# Side-chain substitutions in a nanobody against a bacterial immunity protein

The target is a contact-dependent growth inhibition system immunity protein from Methyloversatilis.

Target sequence: MNDDFPNLGEFLGCYFHQDWPCDDESAIAVVERYLREWPSDEVQVVVKEIGQLLEEAESEENLRTTVMKLGSYYEVGADGLTYRDWLKSVSDRLAAG

Starting nanobody, numbered sequentially along its chain: QVQLQESGGGLVEAGGSLRLSCLGSGLFSDISAVGWFRQAPGKEREFVASIKLRSGTTNYADSVKGRFTISRDNAKNTVYLQMSSLKPEDTAVYYCAGRRYGYRPVWGQGTQVTVSS

Here is the predicted structure of the unmutated complex.
């Protein structure tokens, strides 16, 4: 596992798994289900790691590659988003609980 | 493939204790974290406690902090939920769920806990 982002990797790999569209209608729905299933304090660890990733990443391709290596099967560009904007939107939603 | 089975539920008086077990079989080494969830009649399933199997890091819902303890025995592929100071509002079907990288979570079938006043 990736030691730099262990909690983000667990979230991405376990919720945006290879069959994730069978579980939820959209990426937004995945995030909402995660929020219903896990308490805020566990979720806030993921928020911190997203922030760290956004500060460290040097490019959109670096974000894409990192998110994929962390275990996500969600292809963000297919929905017309950049990985940076998507990650920020996820972080904002998780932080708001 | 991995399977989870809960046990240890039952009827107990308020103030009492129970220990639930979540036994894993199959590819349990692929499970990164185990959570306990509960669902009372007519209510949504809610989070109770979780443990990361490699690190042992735990988390608890506010409603159970100080009363419930989650633990693991990786050699036996088992996660426990020790419940103490039980209240009637703890009455529910308790489920364990295992999170896996790349796959849907695996859920047990549930065990009933009933706390009488």
């Amino acid at each position: 596992m990736n030691d730099d982002f262990p909690n983000l990797g667990e979230f991405l790999g376990c919720y945006f798994h290879q069959d994730w569209p069978c579980d939820d209608e959209s990426a937004i729905a995945v995030v909402e289900r995660y929020l219903r299933e896990w308490p805020s304090d566990e979720v806030q660890v993921v928020v911190k790691e997203i922030g760290q990733l956004l500060e460290e990443a040097e490019s959109e391709e670096n974000l894409r590659t990192t998110v994929m290596k962390l275990g996500s099967y969600y292809e963000v560009g297919a929905d017309g988003l950049t990985y940076r904007d998507w990650l920020k939107s996820v972080s904002d939603r998780l932080a708001a609980g | 493939q991995v399977q989870l089975q809960e046990s240890g539920g039952g009827l107990v008086e308020a103030g009492g204790s129970l220990r639930l077990s979540c036994l894993g079989s199959g590819l349990f080494s692929d499970i990164s974290a185990v959570g306990w969830f509960r669902q009372a009649p007519g209510k949504e399933r809610e989070f109770v406690a979780s443990i990361k199997l490699r690190s042992g890091t735990t988390n608890y819902a506010d409603s159970v902090k100080g009363r419930f303890t989650i633990s693991r025995d990786n050699a036996k592929n088992t996660v426990y939920l020790q419940m103490s100071s039980l209240k009637p509002e703890d009455t529910a079907v308790y489920y364990c769920a295992g999170r896996r990288y790349g796959y849907r979570p695996v859920w047990g079938q549930g065990t009933q806990v009933t706390v009488s006043s």

Every structure and outcome described here is a computed prediction, and none rests on a binding measurement.

1. The first variant combines K52R in CDR2 with Y101V in CDR3 and is predicted to be damaging. In the starting design, Lys52 hydrogen-bonds to target Asn7 and forms a salt bridge with target Glu10, while Tyr101 rests against target Gly13. The variant cannot be placed reliably on the target. Arginine keeps the charge but changes its reach, and valine shortens the side chain, so either could be responsible. The starting design remains the current lead.

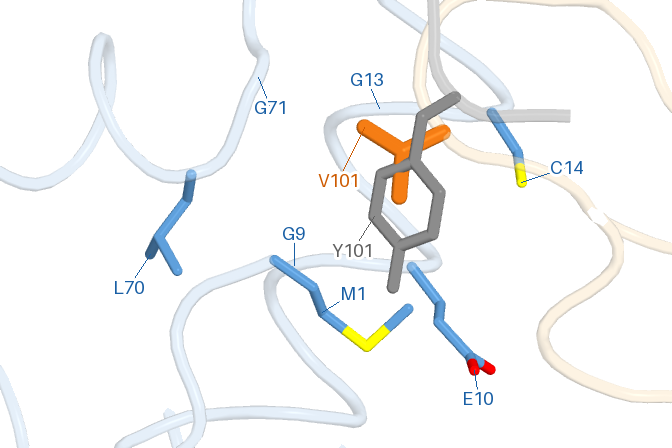
Y101V is shown near target Gly9, Glu10, Gly13 and Cys14, with the old side chain gray, the new one orange and target residues blue. Here and below, any dashes link polar atoms that lie close in one sampled model; the discussion ignores those that don't recur across predictions.

2. Together, G35Q in CDR1 and K52E and N59D in CDR2 are predicted to be damaging, and the binding mode becomes uncertain. Binder Gly35 only grazes target Trp38, as Asn59 does target Asp41 and Glu42. The variant puts an acid there and another in place of the lysine paired with target Glu10. Charge repulsion is a plausible cause, although the added bulk at position 35 may also matter.

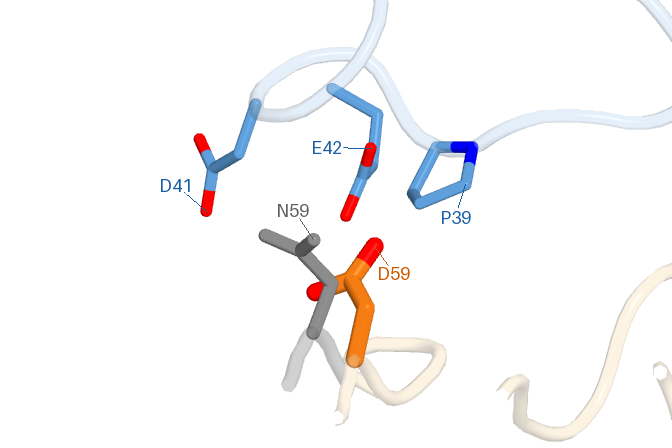
N59D is shown beside target Pro39, Asp41 and Glu42.

3. Y103A, in CDR3, is predicted to be damaging on its own. Tyr103 makes only glancing contact with target Gly13, Cys14, His17 and Gln18, yet cutting it back to a methyl group leaves no dependable model of the complex. The side chain seems to contribute more than these light contacts suggest.

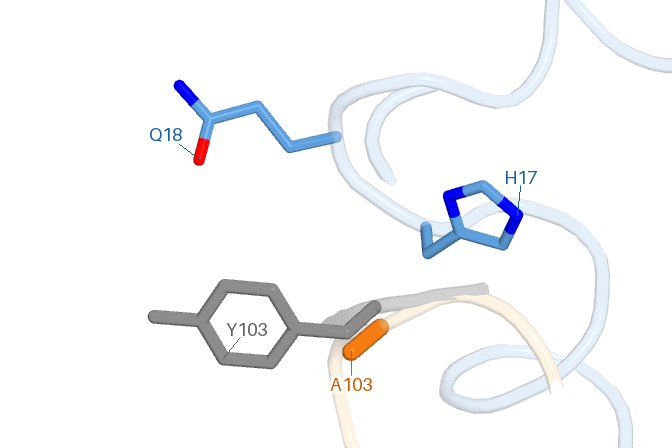
Y103A is shown with target His17 and Gln18.

4. A variant carrying S50W, Y101D and R104K is predicted to be damaging. In the current lead, Ser50 of CDR2 sits against target Trp38, Tyr101 against target Gly13, and Arg104 of CDR3 lies along target His17 and forms a salt bridge with target Asp23. The variant has no well-defined placement. Tryptophan might crowd the interface, or lysine might fail to reproduce the broad contact of arginine, but the three effects cannot be separated.

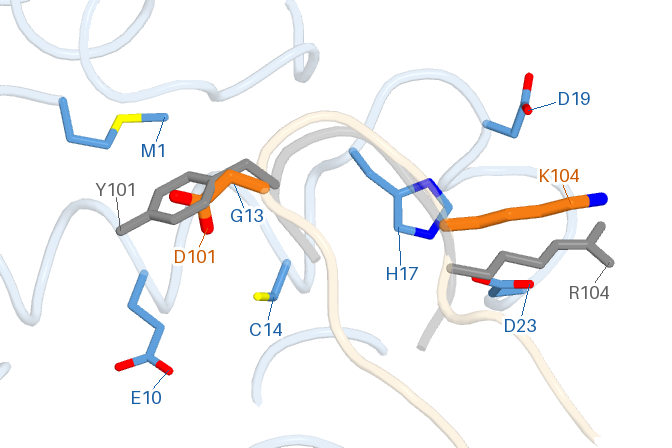
Y101D and R104K are shown with target Glu10, Gly13, Cys14, His17, Asp19 and Asp23.

5. The single substitution Y101K is predicted to be advantageous, and this variant becomes the current lead. Lysine lies against target Gly13 just as tyrosine did. The visible changes are at binder Arg99, which gives up its salt bridge with target Glu10 and its contact with Trp38. It gains a salt bridge with target Glu37 and a hydrogen bond to the Cys14 backbone, though it also approaches the like charge of target Arg33. The benefit may therefore be indirect, arising from how CDR3 settles.

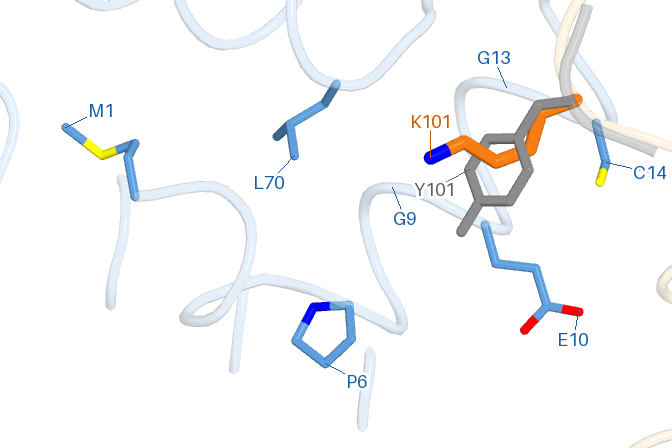
Y101K is shown among target Gly9, Glu10, Gly13, Cys14 and Leu70.

6. Changing three consecutive CDR3 residues, with R100Q, K101L and G102L, is predicted to be severely damaging. In the current lead, Arg100 brushes target Gly13 and Cys14, Lys101 rests on Gly13, and Gly102 makes backbone-to-backbone hydrogen bonds with target Gly13 and Gln18. No reliable arrangement emerges for the variant. A disturbed loop shape could account for this, but no single substitution can be blamed.

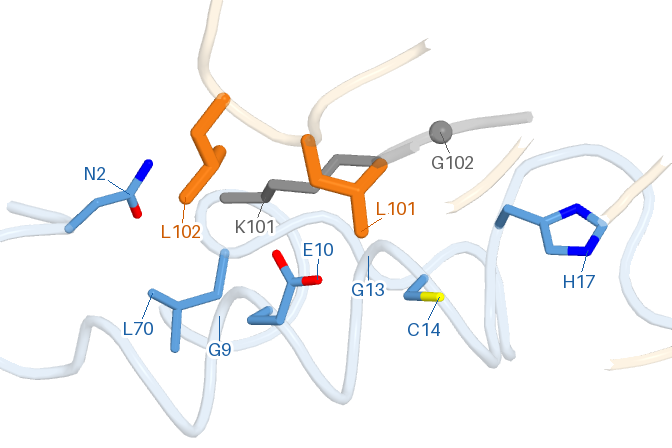
K101L and G102L are shown near target Glu10, Gly13, Cys14, His17 and Leu70.

7. The pair R100V and G102K is predicted to be tolerated, with no real change, so the current lead stays. Val100 touches target Gly13 and Cys14 as lightly as arginine did. Lys102 preserves the backbone hydrogen bonds to target Gly13 and Gln18 and adds a contact with target Tyr73. Those bonds use main-chain atoms, and in this setting they do not require glycine.

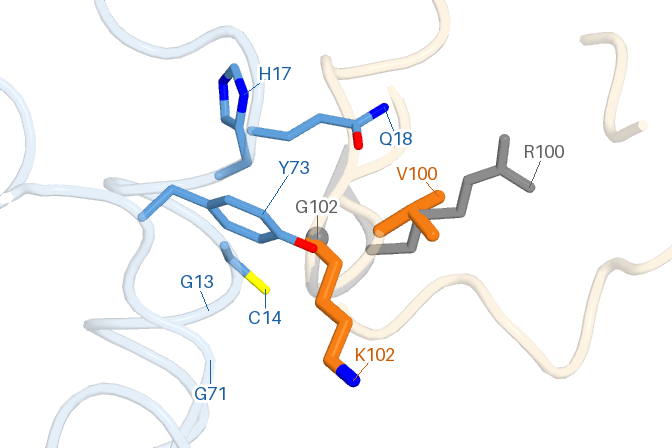
G102K and R100V are shown with target Gly13, Cys14, His17, Gln18 and Tyr73.

8. With Y103V, the predicted effect is damaging. Tyr103 lies against target Gln18 in the current lead, and with valine in its place the binding mode is unresolved. Like alanine, valine is short and cannot form side-chain hydrogen bonds, which may make it a poor partner for the glutamine.

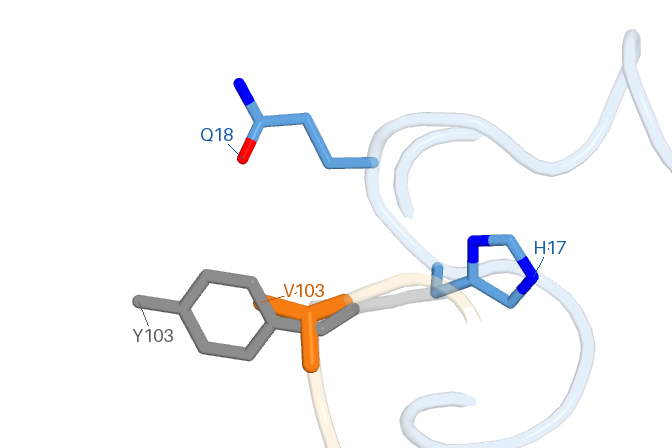
Y103V is shown next to target His17 and Gln18.

9. The CDR2 substitutions S50F, K52L and N59F are together predicted to be damaging. Phe50 extends the contact of Ser50 from target Trp38 to Pro39, and Phe59 meets target Pro39 and Glu42, where Asn59 met Trp38 and Pro39. Leu52, however, merely skims target Glu42, whereas Lys52 formed salt bridges with both Glu10 and Glu42. Binder Arg99 also loses its hydrogen bond to target Cys14, while moving away from target Arg33. The added nonpolar surface apparently does not repay the lost polar interactions.

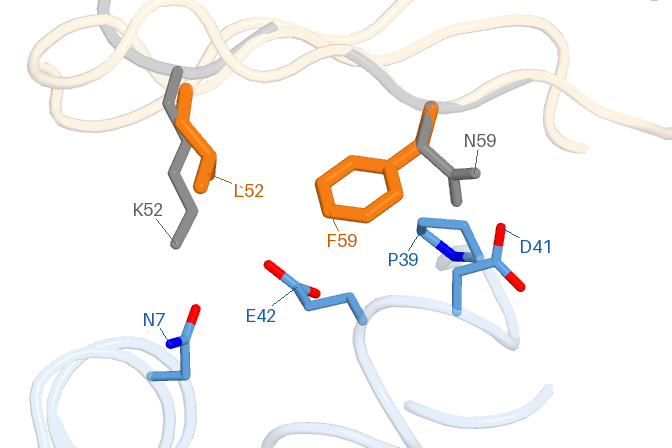
N59F and K52L are shown with target Asn7, Pro39, Asp41 and Glu42, the old binder being laid onto the new pose.

10. T58L, in CDR2, is predicted to be strongly damaging. Thr58 has no persistent contact with the target, yet the leucine variant cannot be positioned with any certainty. The contacts do not explain this result. One possibility is that threonine, which suits β-strands, helps maintain the shape of CDR2.

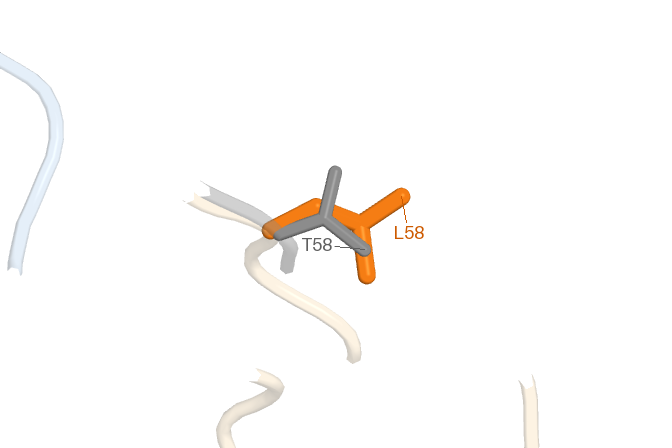
T58L is shown with the variant laid onto the earlier design's pose, and no target residue is close enough to be drawn.

11. Combining S32L and A33I in CDR1 with R99F in CDR3 is predicted to be advantageous, and all three pass into the current lead. Leu32 only brushes target Glu10, while Ile33 keeps alanine's contact with target Trp38 and also reaches Glu10. Phe99 fits against target Cys14, Tyr15 and Trp38, giving up arginine's hydrogen bond and salt bridge but also its proximity to target Arg33. In the binder framework, Arg45 now pairs with target Glu37 and Lys65 with target Asp41, although binder Phe47 and Arg104 lose contact with target Glu37 and Asp19, respectively. An aromatic ring plausibly suits this largely nonpolar patch, but the credit belongs to the group.

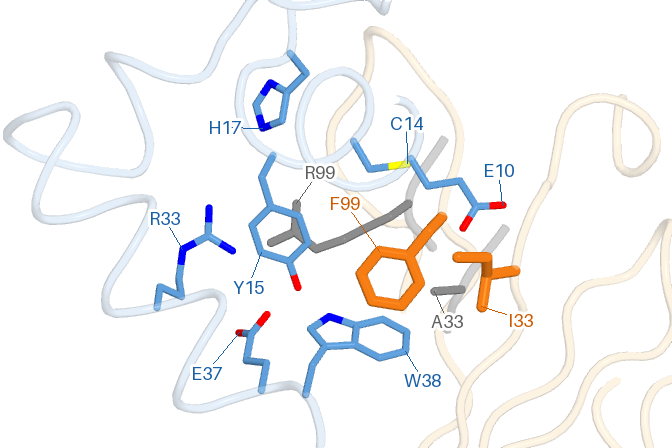
R99F and A33I are shown with target Glu10, Cys14, Tyr15, Arg33, Glu37 and Trp38.

12. S50A with R100I is predicted to be severely damaging. Locally little changes: Ala50 still meets target Trp38, and Ile100 still grazes target Gly13 and Cys14. Farther away, binder Leu32 moves closer against target Glu10, but the salt bridges of binder Arg45 and Lys65 disappear, as does the contact between binder Phe37 and target Glu37. This suggests a shift in how the framework sits, which could stem from either substitution.

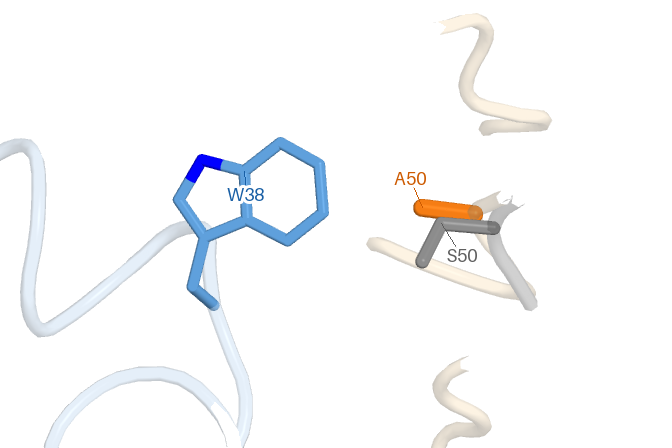
S50A is shown beside target Trp38.

13. The variant with L32I in CDR1 and P105S in CDR3 is predicted to be strongly advantageous and takes over as the current lead. Ile32 settles against target Cys14, where leucine only skimmed target Glu10. Neither proline nor serine at position 105 makes a steady target contact. Binder Asn59 gains a hydrogen bond to target Asp41, and Arg104 regains its contact with target Asp19. Binder Lys52 and Lys65 lose their salt bridges to target Glu42 and Asp41, and Lys101 loses a hydrogen bond to the backbone of target Leu70. Isoleucine's branching may fit the helix surface better, and serine may relax CDR3, but neither is tested alone.

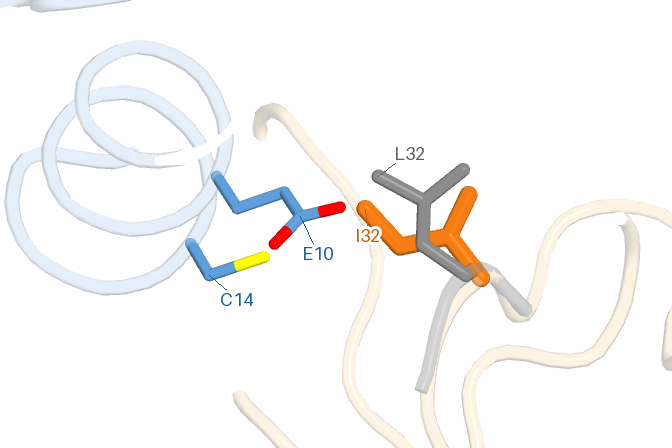
L32I is shown with target Glu10 and Cys14.

14. R100G, K101N and R104E in combination are predicted to be highly damaging, leaving no trustworthy model of the complex. In the current lead, Arg100 lies at the fringe of target Gly13 and Cys14, and Lys101 rests on target Gly9 and Gly13. Arg104 spans target His17, Asp19 and Asp23, forming a salt bridge with Asp23. A glutamate facing those two acids is likely to be repelled, although the other substitutions may contribute.

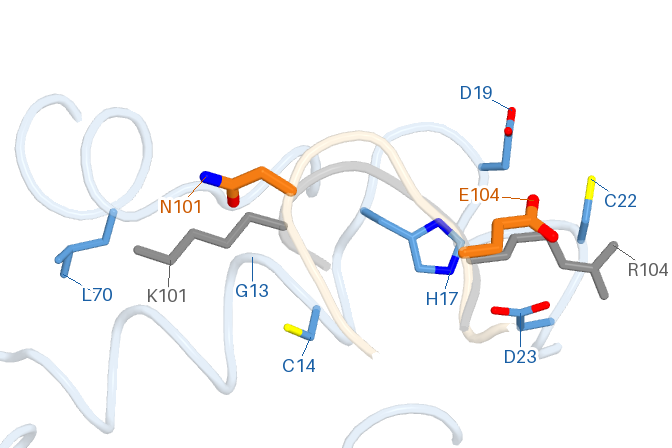
R104E and K101N are shown near target Gly13, Cys14, His17, Asp19 and Asp23, with the variant laid onto the earlier design's pose.

15. K101D is predicted to be tolerated, performing about as well as the current lead, which is retained. Aspartate touches target Gly13 and Cys14 only lightly, where lysine lay against Gly9 and Gly13, and binder Lys52 recovers its salt bridge with target Glu42. Since reversing the charge has so little effect, the earlier gain from Y101K probably did not depend on a positive charge.

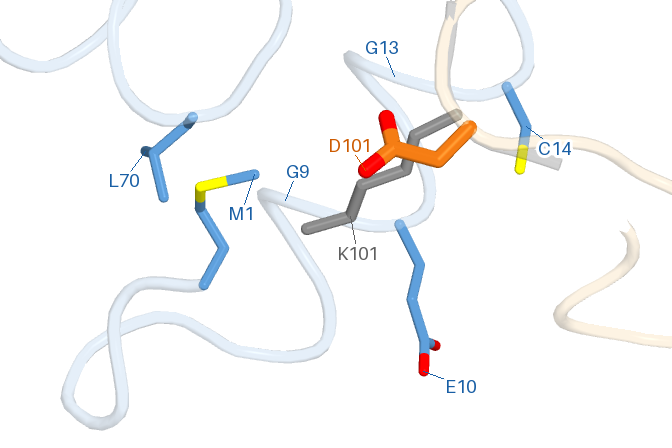
K101D is shown among target Gly9, Glu10, Gly13, Cys14 and Leu70.

16. On its own, F99M is predicted to be severely damaging. Methionine meets the same target residues as phenylalanine: Cys14, Tyr15 and Trp38. Binder Asn59 loses its hydrogen bond to target Asp41, while Ile32 gains a contact with target Glu10 and Lys52 a salt bridge with target Glu42. These changes hardly explain so large a loss. A flat, rigid ring probably fits beside the target's aromatic residues better than a flexible chain does.

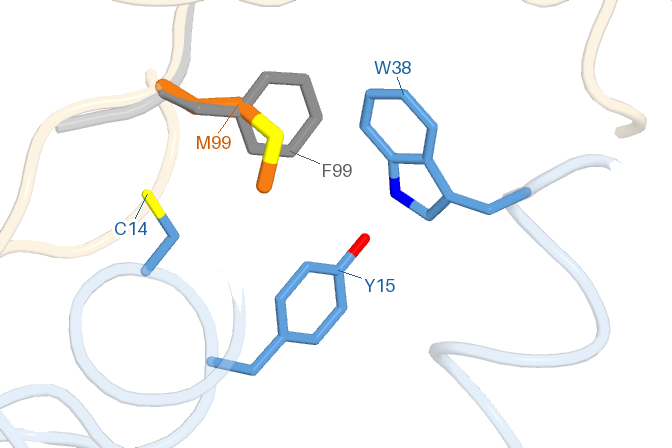
F99M is shown against target Cys14, Tyr15 and Trp38.

17. For R100D, the prediction is strongly damaging, and the binder's placement becomes uncertain. Arg100 makes only marginal contact with target Gly13 and Cys14, so lost contacts are an unlikely explanation. Aspartate may alter the conformation of CDR3 or be disfavored near an acidic target. Positive charge does not seem essential, since valine is accepted here alongside G102K.

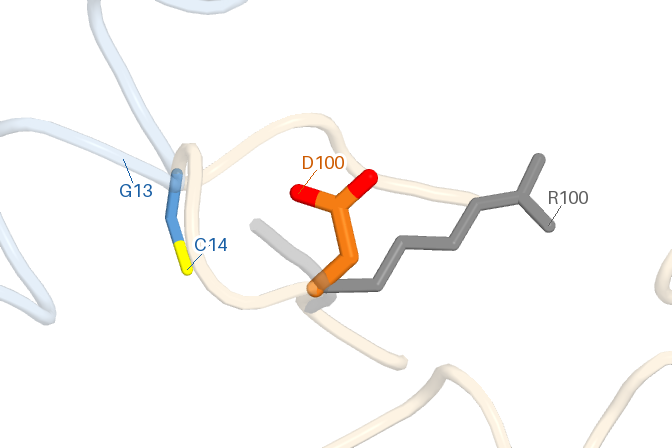
R100D is shown near target Gly13 and Cys14, with the variant laid onto the earlier design's pose.

18. Y103N is predicted to be tolerated, with no net change, and the current lead keeps its tyrosine. Asparagine replaces the ring's contact with target Gln18 by a hydrogen bond, and the backbone of binder Gly102 gains a further bond to Gln18. Binder Ile32 also reaches target Glu10, and Lys52 pairs with target Glu42. Set beside the alanine and valine results in earlier leads, this suggests that position 103 needs to engage Gln18, either through a ring or through a polar group.

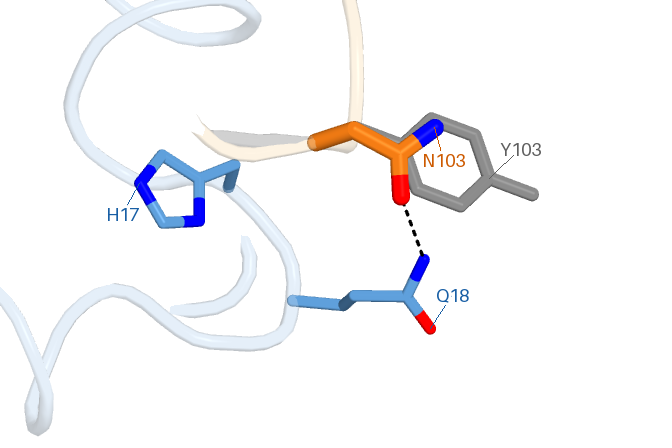
Y103N is shown with target His17 and Gln18.

19. Pairing R100Y with G102S is predicted to be highly damaging. Tyr100 grazes target Gly13 and Cys14 as arginine does. Ser102 keeps the backbone hydrogen bonds to target Gly13 and Gln18 and adds a contact with target Tyr73. Much the same pattern appears in the tolerated pair R100V and G102K, so the contacts do not account for the loss.

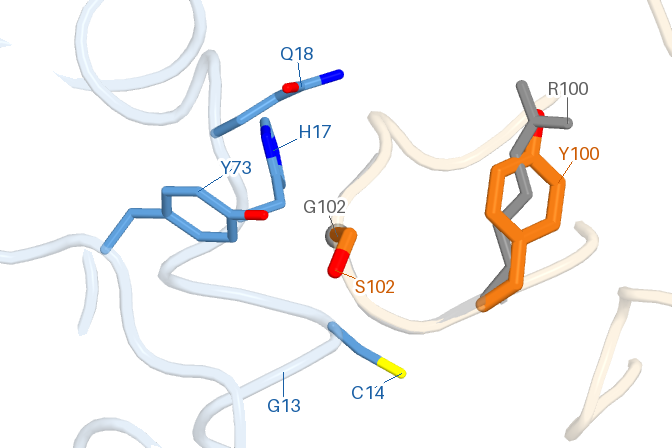
G102S and R100Y are shown with target Gly13, Cys14, His17, Gln18 and Tyr73.

The best design overall is variant 13, which differs from the start by S32I, A33I, R99F, Y101K and P105S. It is predicted to be far better than the starting nanobody, and its interface is modelled with confidence.

Final sequence: QVQLQESGGGLVEAGGSLRLSCLGSGLFSDIIIVGWFRQAPGKEREFVASIKLRSGTTNYADSVKGRFTISRDNAKNTVYLQMSSLKPEDTAVYYCAGFRKGYRSVWGQGTQVTVSS

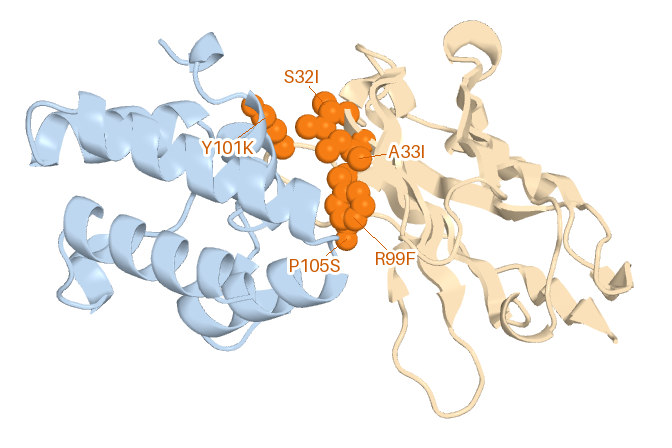
The whole final complex is shown with the target pale blue, the binder pale orange and the side chains that differ from the start as orange spheres.

The predictions favor a binder with a nonpolar center and well-matched polar residues around it. At the center, phenylalanine at binder position 99 fits target Cys14, Tyr15 and Trp38 in a way that methionine apparently cannot. Isoleucines at binder positions 32 and 33 lie against target Cys14 and Glu10, though their individual contributions are unknown. Binder Phe47 and the small Ser50 cover target Trp38, and binder Phe37 meets target Glu37.

Around this center, the favored designs answer the target's acids with bases or hydrogen-bond donors. Binder Lys52 pairs with target Glu10 and Asn7, Arg45 with target Glu37, Arg104 with target Asp23, and Asn59 with target Asp41. In CDR3, the backbone at position 102 bonds to target Gly13 and Gln18, position 103 accepts tyrosine or asparagine against Gln18, and position 101 accepts lysine or aspartate.

Single substitutions argue against methionine at binder position 99, aspartate at 100, alanine or valine at 103, and leucine at 58. Combined variants argue less directly against replacing binder Ser50, Lys52 or Arg104, and against placing acids opposite the target's acidic residues. The predictions also favor keeping binder Thr58 and Arg100, which matter despite having little or no contact with the target.